The target was a FANCL C-terminal domain-containing protein from rosids.

Target sequence: MPPDVEKNDQQVECGICYAQSLPIDDELRDNSGTGTDYTCDNTSCNKAFHSICLVDWLRSITTTRQSFDVLFGSCPYCSEPVAVKINSVKR

Starting antibody Fv, numbered sequentially along each chain: VH: EVKLDETGGGLVQPGRPMKLSCVASGFTFNPPLMNWVRQSPEKGLEWVAQIFYFHLIIETYYSDSVKGRFTISRDDSKSSVYLQMNNLRAEDMGIYYCTSMHGNKEYWGQGTLVTVSA VL: DVVMTQTPLSLPVSLGDQASISCRSSQSLLDGHGYNQLHWYLQKPGQSPKLLIYKASNRASGVPDRFSGSGSGTDFTLKISRVEAEDLGVYFCSQSLYYPYTFGGGTKLEIK

Predicted structure:
């Protein structure tokens, strides 16, 4: 089992917005009311985020790179690499 | 030192298969996204295939010129990405690079030459 | 596919000259967040391509400040303020906004 699939019904706070669940909002579409769904791959960090929050934060950073629908940058907490899909729809 | 190393190139007859390997070393963890890009004098640089591993889901993408003939795969326990090339044609000839982005940095291997000749 | 057109194909220079290379795309590379997803690479003889400039105007780590990128939308320029011998090789532009990735045909920077 990968370390980042250890889940339970209790959601941790997003490291950016500090909420467990995103608000109920039609503009959030499939993200409305969802918990955190991204964990930093650095096992010493393991900070959790909503993917949409991490995407918004990465887009504010000039050094962030993009390859089609994937953003590449650094974790806001530990600076190790992160890669996150821009699409809010999971495959 | 962070690097990507391609192997497996060589001479192959048209219609025959060949398998390329790319080994990633020196990364704190395997890059989730890997590409193959090829270079020939006639067509220049061409993107070939991509594999992306995200939350237990593997996604693969291919250029139209290789779709159905080439298969990209990965084995994270060996820090490796592969390109299985079937039914090789003359237009597939060139230097094949594996490339990745990890953080905001971009990495290219040194390339492996694929020659397709009767 | 997005077509990337570079001019000139060959650019002979003397050391110390300023050099200018143009790249045009068949579609706008300006994304919905104000970034141009246009990148420049240098391939020195016998080497793989190396990133010089990302997102039109940002120098990659370790790239000298004599390299600068400019432009937006469909028209982009790479400038080298004082060409040095280590700058010789083939320059490529690329776009990463639309699938598939596409590259310019290259511009060879060479000594007169």
């Amino acid at each position: 089992m990968p370390p980042d699939v250890e889940k339970n019904d209790q959601q941790v706070e997003c490291g950016i917005c500090y909420a467990q669940s995103l608000p109920i909002d039609d503009e959030l579409r499939d993200n409305s009311g969802t918990g955190t769904d991204y964990t930093c791959d650095n096992t010493s960090c393991n900070k959790a985020f909503h993917s949409i929050c991490l995407v918004d934060w990465l887009r504010s950073i000039t050094t962030t790179r993009q390859s089609f629908d994937v953003l590449f940058g650094s974790c806001p907490y530990c600076s190790e690499p992160v890669a996150v899909k821009i699409n809010s729809v999971k495959r | 030192e962070v690097k990507l190393d391609e192997t497996g190139g060589g001479l192959v007859q048209p219609g025959r298969p060949m398998k390329l390997s790319c080994v990633a070393s020196g990364f704190t963890f395997n890059p989730p996204l890997m590409n193959w890009v090829r270079q020939s004098p006639e067509k220049g640089l061409e993107w070939v295939a991509q594999i992306f591993y995200f939350h237990l889901i593997i996604e693969t993408y291919y250029s139209d010129s290789v779709k159905g003939r080439f298969t990209i795969s990965r084995d994270d326990s060996k820090s490796s990405v592969y390109l299985q090339m079937n039914n090789l044609r003359a237009e597939d000839m060139g230097i094949y690079y594996c490339t990745s982005m990890h953080g905001n940095k971009e990495y290219w291997g040194q390339g492996t030459l694929v020659t397709v000749s009767a | 596919d997005v077509v990337m057109t570079q001019t000139p194909l060959s650019l002979p220079v003397s050391l110390g000259d300023q050099a200018s290379i143009s790249c045009r795309s068949s579609q706008s590379l300006l994304d919905g967040h104000g970034y141009n997803q246009l990148h420049w690479y240098l391939q020195k003889p016998g080497q793989s391509p190396k990133l010089l400039i990302y997102k039109a105007s940002n120098r990659a780590s370790g790239v000298p400040d004599r390299f600068s990128g400019s432009g937006s939308g469909t028209d982009f320029t790479l400038k080298i303020s004082r060409v040095e011998a280590e700058d010789l090789g083939v320059y490529f532009c690329s776009q990463s906004l639309y699938y598939p990735y596409t590259f310019g045909g290259g511009t060879k920077l060479e000594i007169k």

All structures were modeled, so every effect on binding is a prediction rather than a measurement.

Trial 1 combined VH p.Phe52Met and p.Ile57Thr in CDR-H2 with VH p.Gly103Ser in CDR-H3, and was predicted to weaken binding greatly. Phe52 had rested against target Val70 and Lys85, Gly103 had grazed target Phe72, Gly73 and Pro81, and Ile57 had lacked a steady partner. The variant could not be placed reliably on the target, leaving the cause unresolved, and the starting design was kept.

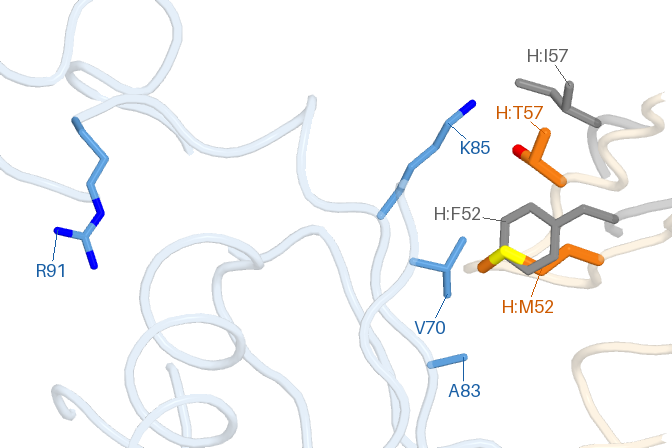
VH p.Phe52Met and p.Ile57Thr with target Val70, Ala83, Lys85 and Arg91, showing old side chains in gray, new ones in orange and target residues in blue. Dashes in these pictures mark polar contacts in a single prediction; the text goes by what most predictions agree on, which may be fewer bonds.

In trial 2, VH p.Phe54Ile in CDR-H2 was expected to leave affinity essentially unchanged. Both side chains lay against target Tyr38, suggesting that this contact did not require an aromatic ring. The replacement was not retained.

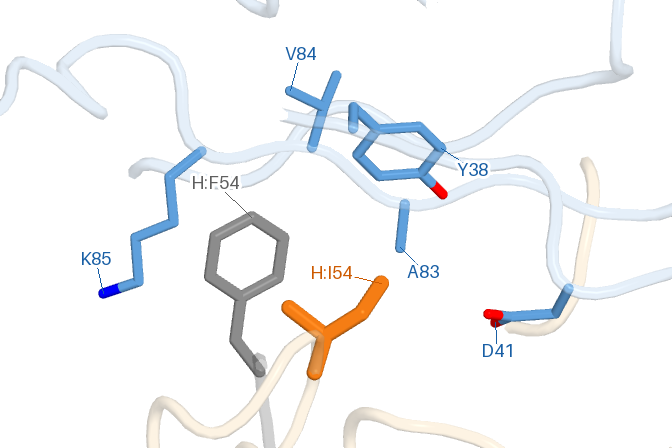
VH p.Phe54Ile with target Tyr38, Asp41, Ala83 and Lys85.

Trial 3 introduced VH p.Leu33Glu (CDR-H1), VH p.Glu106Leu (CDR-H3) and VL p.His33Glu (CDR-L1), a set computed to be highly unfavorable. VH Leu33 had contacted target Val70 and Phe72, VH Glu106 had formed a salt bridge with target Arg65, and VL His33 had hydrogen-bonded to target Arg59. No dependable complex emerged. Putting a charge against a hydrophobic patch and removing an ion pair were both plausible causes.

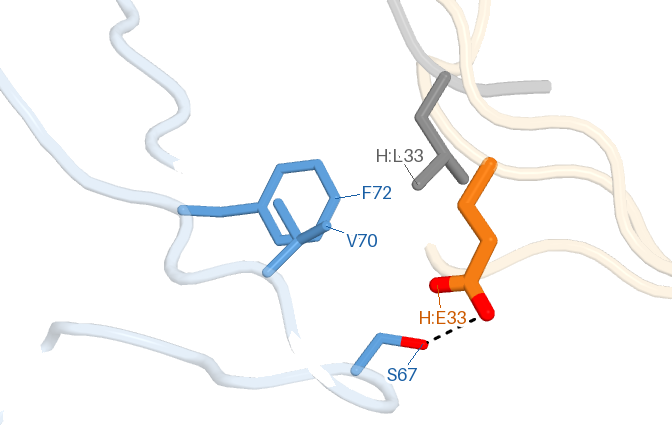
VH p.Leu33Glu with target Ser67, Val70 and Phe72.

Trial 4 tested VH p.Asn104Met (CDR-H3), VL p.Gln37Leu (CDR-L1) and VL p.Tyr54Leu (framework), which were predicted to impair binding severely. The original residues had met target Thr63, Gln66, and Thr63 with Arg65, respectively. This polar stretch may have been poorly suited to purely hydrophobic partners, although the variant's position was too uncertain to show it.

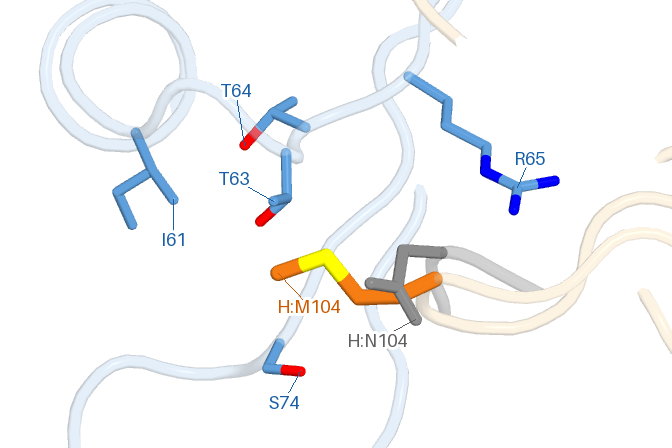
VH p.Asn104Met with target Ile61, Thr63, Thr64 and Arg65.

For trial 5, VL p.Tyr54Pro and the CDR-L3 replacement VL p.Tyr99Arg were expected to reduce affinity sharply. The tyrosines had lain against target Thr63 and Arg65, and target Phe68, respectively. Binding geometry was again unresolved. Proline may have distorted the framework, but its effect could not be separated from that of arginine.

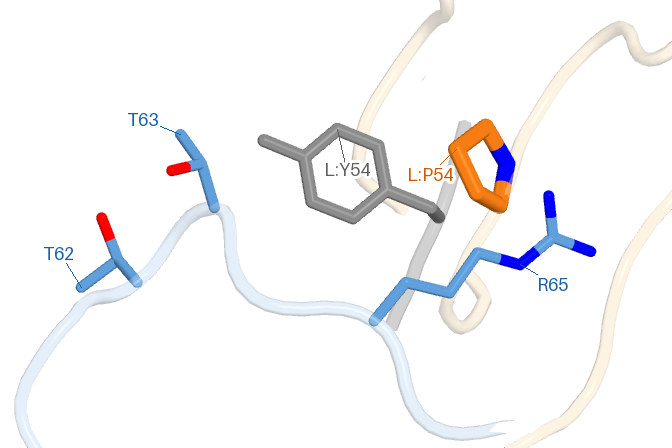
VL p.Tyr54Pro with target Thr62, Thr63 and Arg65.

Trial 6 made VL p.Tyr99Leu alone and was predicted to strengthen binding greatly. Leucine preserved the contact with target Phe68. A smaller side chain may have fitted more easily there, but the contacts did not explain the size of the gain. This variant became the best design so far.

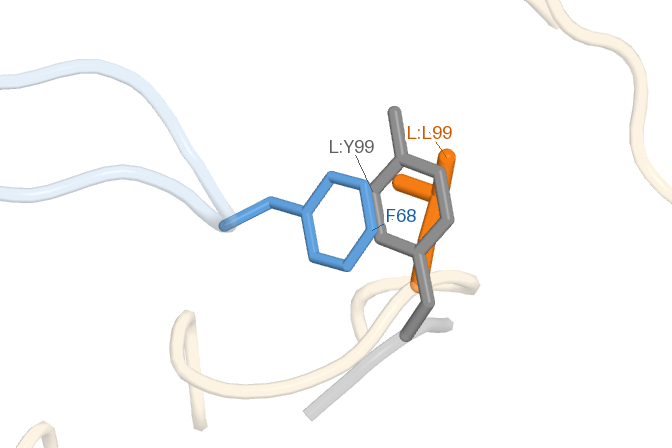
VL p.Tyr99Leu with target Phe68.

Trial 7 added VH p.His55Asn (CDR-H2), VL p.Asp31Asn (CDR-L1) and VL p.Ser96Asp (CDR-L3), together computed to be favorable. Asn55 kept the histidine's hydrogen bond to the backbone of target Asp37, while Asn31 turned a marginal contact with target Gln66 into a hydrogen bond. Asp96 exchanged the serine's bond to the Gln66 backbone for a salt bridge with target Arg65 and a hydrogen bond to target Ser67, keeping its backbone pairing with target Phe68. Better polar complementarity probably contributed, though no replacement was isolated. All three were carried forward.

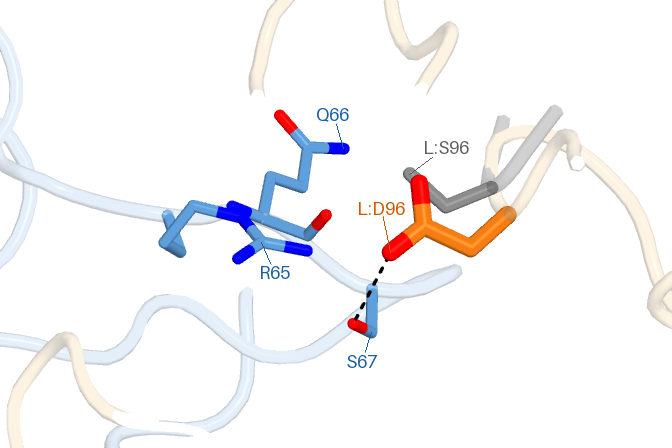
VL p.Ser96Asp with target Arg65, Gln66 and Ser67.

In trial 8, VH p.Gly103Ile was predicted to weaken binding relative to the best design so far. Isoleucine pressed against target Gly73 and Pro81, which glycine had only skimmed, but VH Leu33, Phe52 and Phe54 lost contact with target Val70, Ala83 and Lys85, respectively. The added bulk apparently shifted the neighboring loops away from their partners.

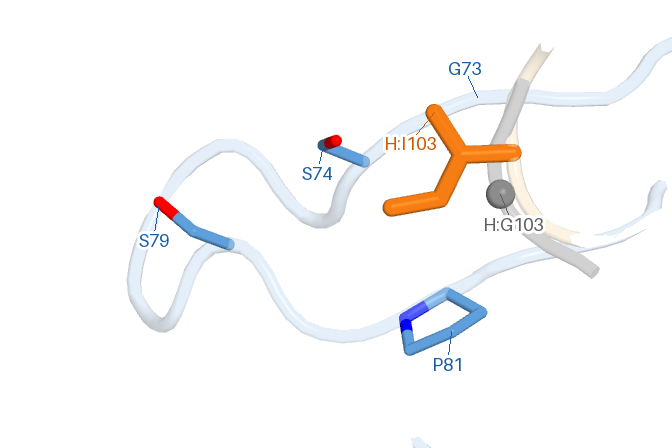
VH p.Gly103Ile with target Gly73, Ser74, Ser79 and Pro81.

Trial 9 comprised VH p.Phe54Leu, VH p.His102Met (CDR-H3) and VL p.His33Gly, and was expected to reduce affinity. Met102 preserved the contact with target Pro81. However, Leu54 gave up close packing with target Tyr38 and Lys85, and Gly33 lost the hydrogen bond and most of the contact with target Arg59. Either loss could have contributed, and the set was discarded.

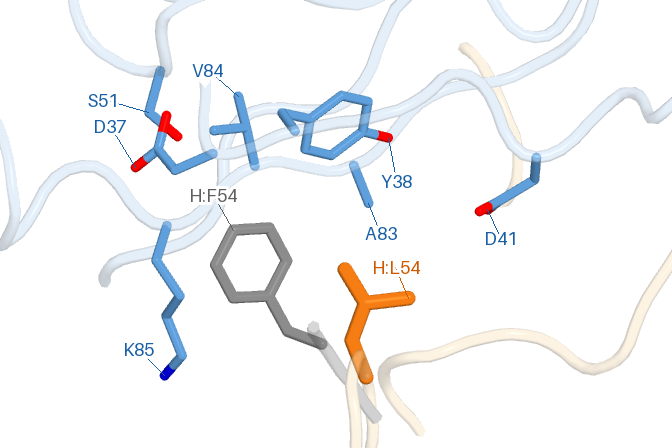
VH p.Phe54Leu with target Asp37, Tyr38, Asp41, Ala83 and Lys85.

Trial 10 paired VH p.Tyr53Arg (CDR-H2) with VL p.Leu99Glu and was predicted to improve binding. Whereas Tyr53 had lacked a stable contact, Arg53 formed a salt bridge with target Asp41. Glu99 stayed against target Phe68 and paired with target Arg91, which VH Gln50 and Tyr61 also engaged. The matched charges seemingly outweighed the loss of hydrogen bonds from VL Asn31 to target Gln66 and VL Asp96 to target Ser67. Both replacements entered the best design so far.

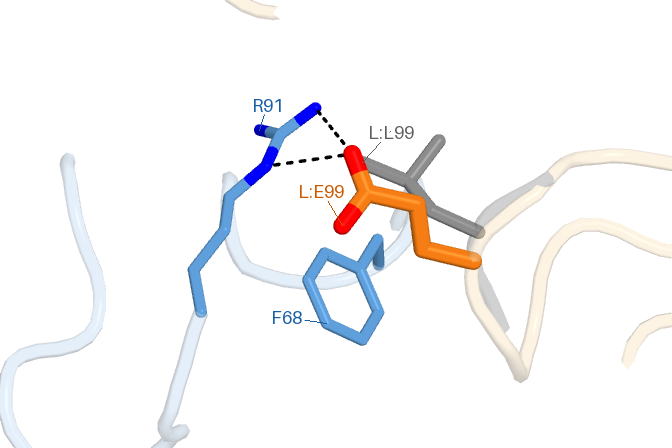
VL p.Leu99Glu with target Phe68 and Arg91.

In trial 11, VH p.Asn30Pro (CDR-H1) with VH p.Glu106Asp was computed to be about neutral. Neither residue at position 30 engaged the target steadily, and Asp106 maintained the salt bridge with target Arg65, suggesting that a shorter acid sufficed. The pair was not adopted.

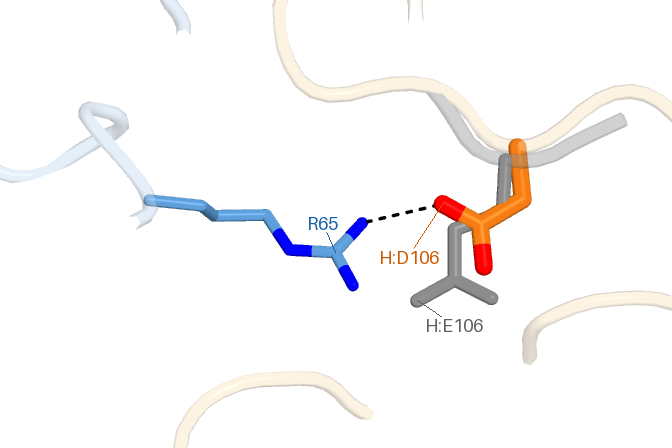
VH p.Glu106Asp with target Arg65.

Trial 12 combined VH p.Phe29Tyr (CDR-H1) and VL p.His33Phe, which were predicted to impair binding. Tyr29 kept the contacts with target Asp41, Asn42, Glu80 and Pro81 and added a hydrogen bond to the Pro81 backbone. Phe33 remained against target Arg59 but could not hydrogen-bond to it, and VH Thr28 lost its packing with target Glu80. The new bond evidently did not compensate.

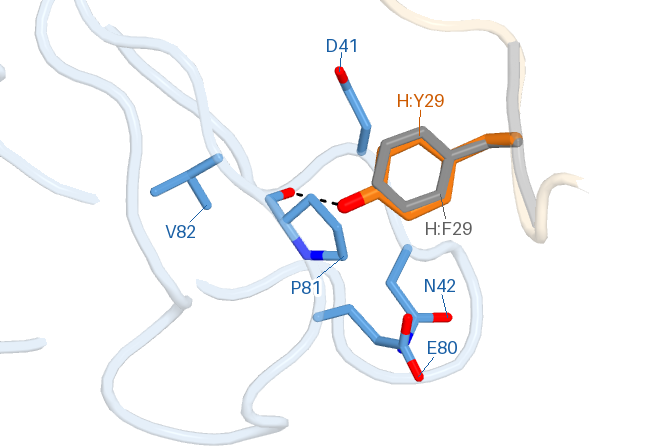
VH p.Phe29Tyr with target Asp41, Asn42, Glu80 and Pro81.

In trial 13, VH p.Phe52Ile with VL p.His33Phe was computed to be unfavorable. Phe52 had covered target Val70, Ala83 and Lys85, whereas isoleucine only brushed target Val70 and Arg91. Phe33 reached target Leu71 and Ile86 but again lacked the hydrogen bond to target Arg59. Reduced coverage of the target strands and the missing bond were both possible causes.

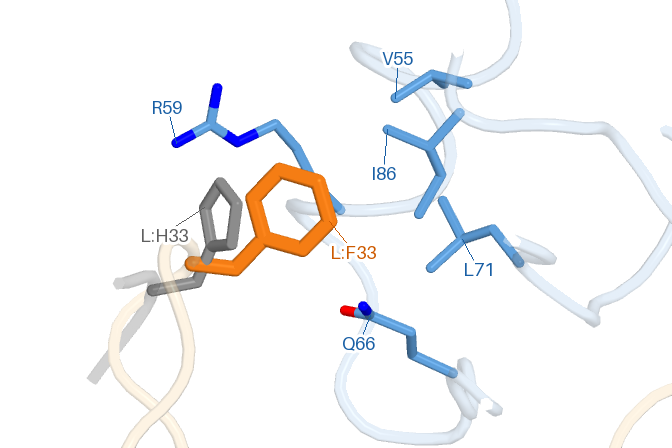
VL p.His33Phe with target Val55, Arg59, Gln66, Leu71 and Ile86.

Trial 14 made the single replacement VH p.Glu106Asn and was expected to reduce affinity greatly. The salt bridge with target Arg65 became a hydrogen bond to a neutral amide. Because the similarly sized aspartate had been tolerated, the result pointed to a need for negative charge.

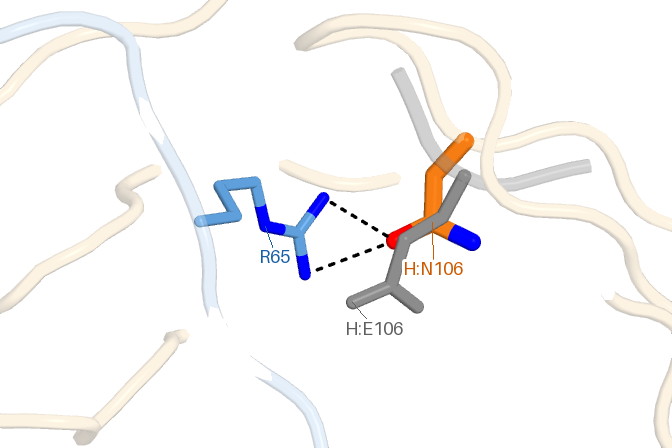
VH p.Glu106Asn with target Arg65.

Trial 15 brought together VH p.Gly103Thr, VL p.His33Gln and VL p.Asp96Ser, and was predicted to weaken binding markedly. Thr103 filled space against target Thr63 and Gly73, while Gln33 touched target Arg59 without the histidine's hydrogen bond. Ser96 regained its bond to the target Gln66 backbone but lost contact with target Ser67. Crowding at VH 103 and removal of an acid near target Arg65 may both have mattered.

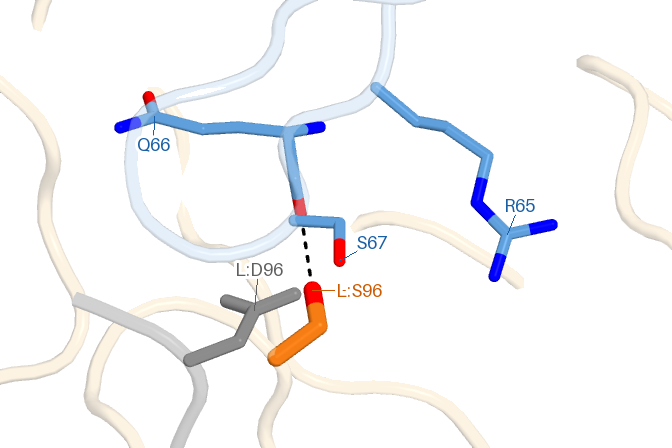
VL p.Asp96Ser with target Arg65, Gln66 and Ser67.

In trial 16, VL p.His33Glu and VL p.Lys55Trp (CDR-L2) were predicted to impair binding. Glu33 replaced the hydrogen bond to target Arg59 with a salt bridge. Trp55 lay against target Thr64 and Arg65 but lacked the lysine's hydrogen bonds to the backbone of target Thr62 and Thr64, a loss that may have outweighed the new ion pair.

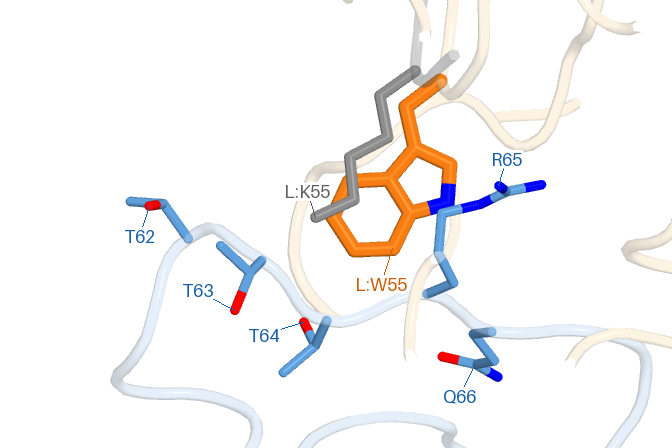
VL p.Lys55Trp with target Thr62, Thr63, Thr64, Arg65 and Gln66.

Trial 17 tested VH p.Glu59Met (CDR-H2), VL p.Asp96Glu and VL p.Glu99Ile, a combination computed to be strongly unfavorable. Glu96 gained a salt bridge with target Arg65, and Ile99 contacted target Phe68, Val89 and the Lys90 backbone. However, the salt bridges from VH Glu59 to target Lys85 and from VL Glu99 to target Arg91 disappeared. Leaving these basic residues unpaired was a likely cost, particularly at Lys85, since a hydrophobic residue at VL 99 had been accommodated earlier.

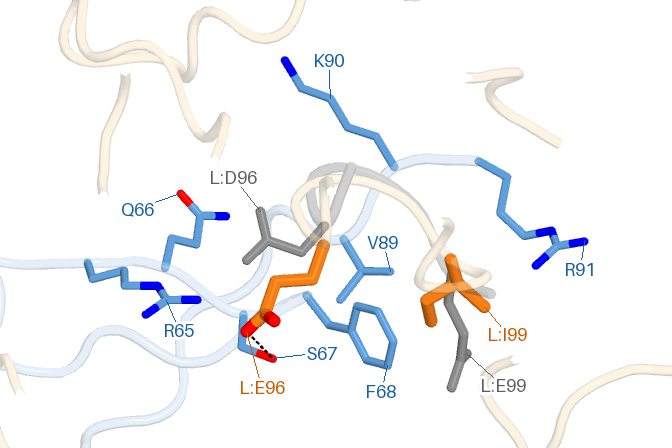
VL p.Asp96Glu and p.Glu99Ile with target Arg65, Ser67, Phe68, Val89, Lys90 and Arg91.

In trial 18, VH p.Asn30Pro alone was predicted to have no appreciable effect on binding and was not retained. Neither side chain made steady contact with the target, which supported the inference that p.Glu106Asp had also been near neutral in trial 11.

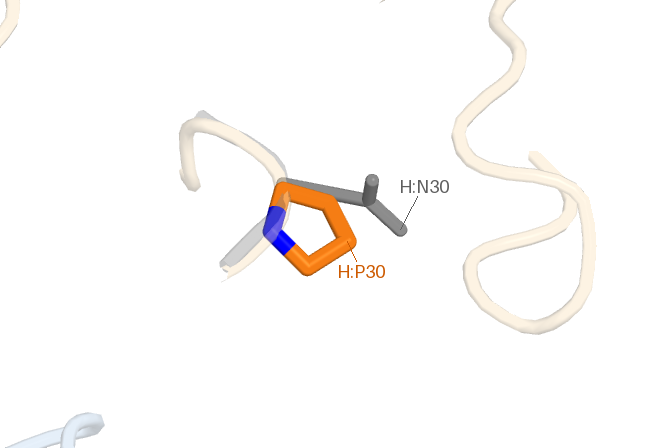
VH p.Asn30Pro, with no target residue close enough to be drawn.

The best design overall came from trial 10 and carried VH p.Tyr53Arg and p.His55Asn with VL p.Asp31Asn, p.Ser96Asp and p.Tyr99Glu. Its interface was modeled with confidence, and it was predicted to bind far more strongly than the starting design.

Final sequence: VH: EVKLDETGGGLVQPGRPMKLSCVASGFTFNPPLMNWVRQSPEKGLEWVAQIFRFNLIIETYYSDSVKGRFTISRDDSKSSVYLQMNNLRAEDMGIYYCTSMHGNKEYWGQGTLVTVSA VL: DVVMTQTPLSLPVSLGDQASISCRSSQSLLNGHGYNQLHWYLQKPGQSPKLLIYKASNRASGVPDRFSGSGSGTDFTLKISRVEAEDLGVYFCSQDLYEPYTFGGGTKLEIK

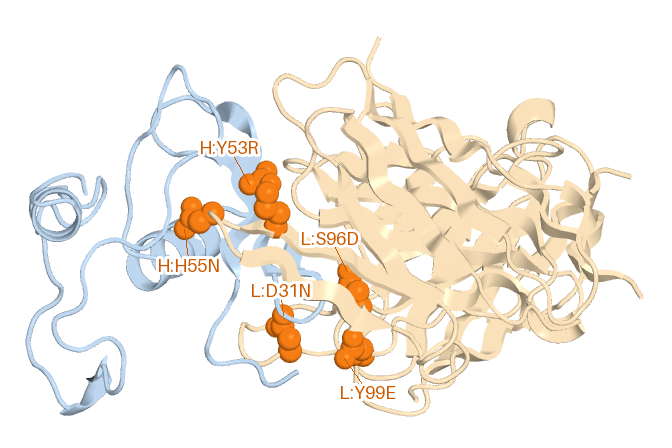
The whole final complex, with the target in pale blue, the binder in pale orange and side chains that differ from the start as orange spheres.

Overall, the predictions favored matched charges around a hydrophobic contact patch. The clearest preference was for an acid at VH 106, facing target Arg65. Evidence from combined replacements also supported acids at VH 59 and VL 99 for target Lys85 and Arg91, aspartate at VL 96 beside target Ser67, and arginine at VH 53 for target Asp41. At VL 99, beside target Phe68, leucine was much preferred to tyrosine even without a charge.

The favored design kept VH Leu33, Phe52 and Met101 over target Val70, Phe72 and Ala83, VH Phe29 against target Pro81, and VL Tyr54 against target Arg65. It also kept hydrogen bonds from VL His33 to target Arg59 and from VL Lys55 to the target Thr62 and Thr64 backbone, although none of these positions was tested alone. VH 30 tolerated proline, and VH 54 tolerated isoleucine. The predictions argued against adding bulk at VH Gly103, neutralizing the acids that paired with basic target residues, and trading established polar bonds for extra hydrophobic contact.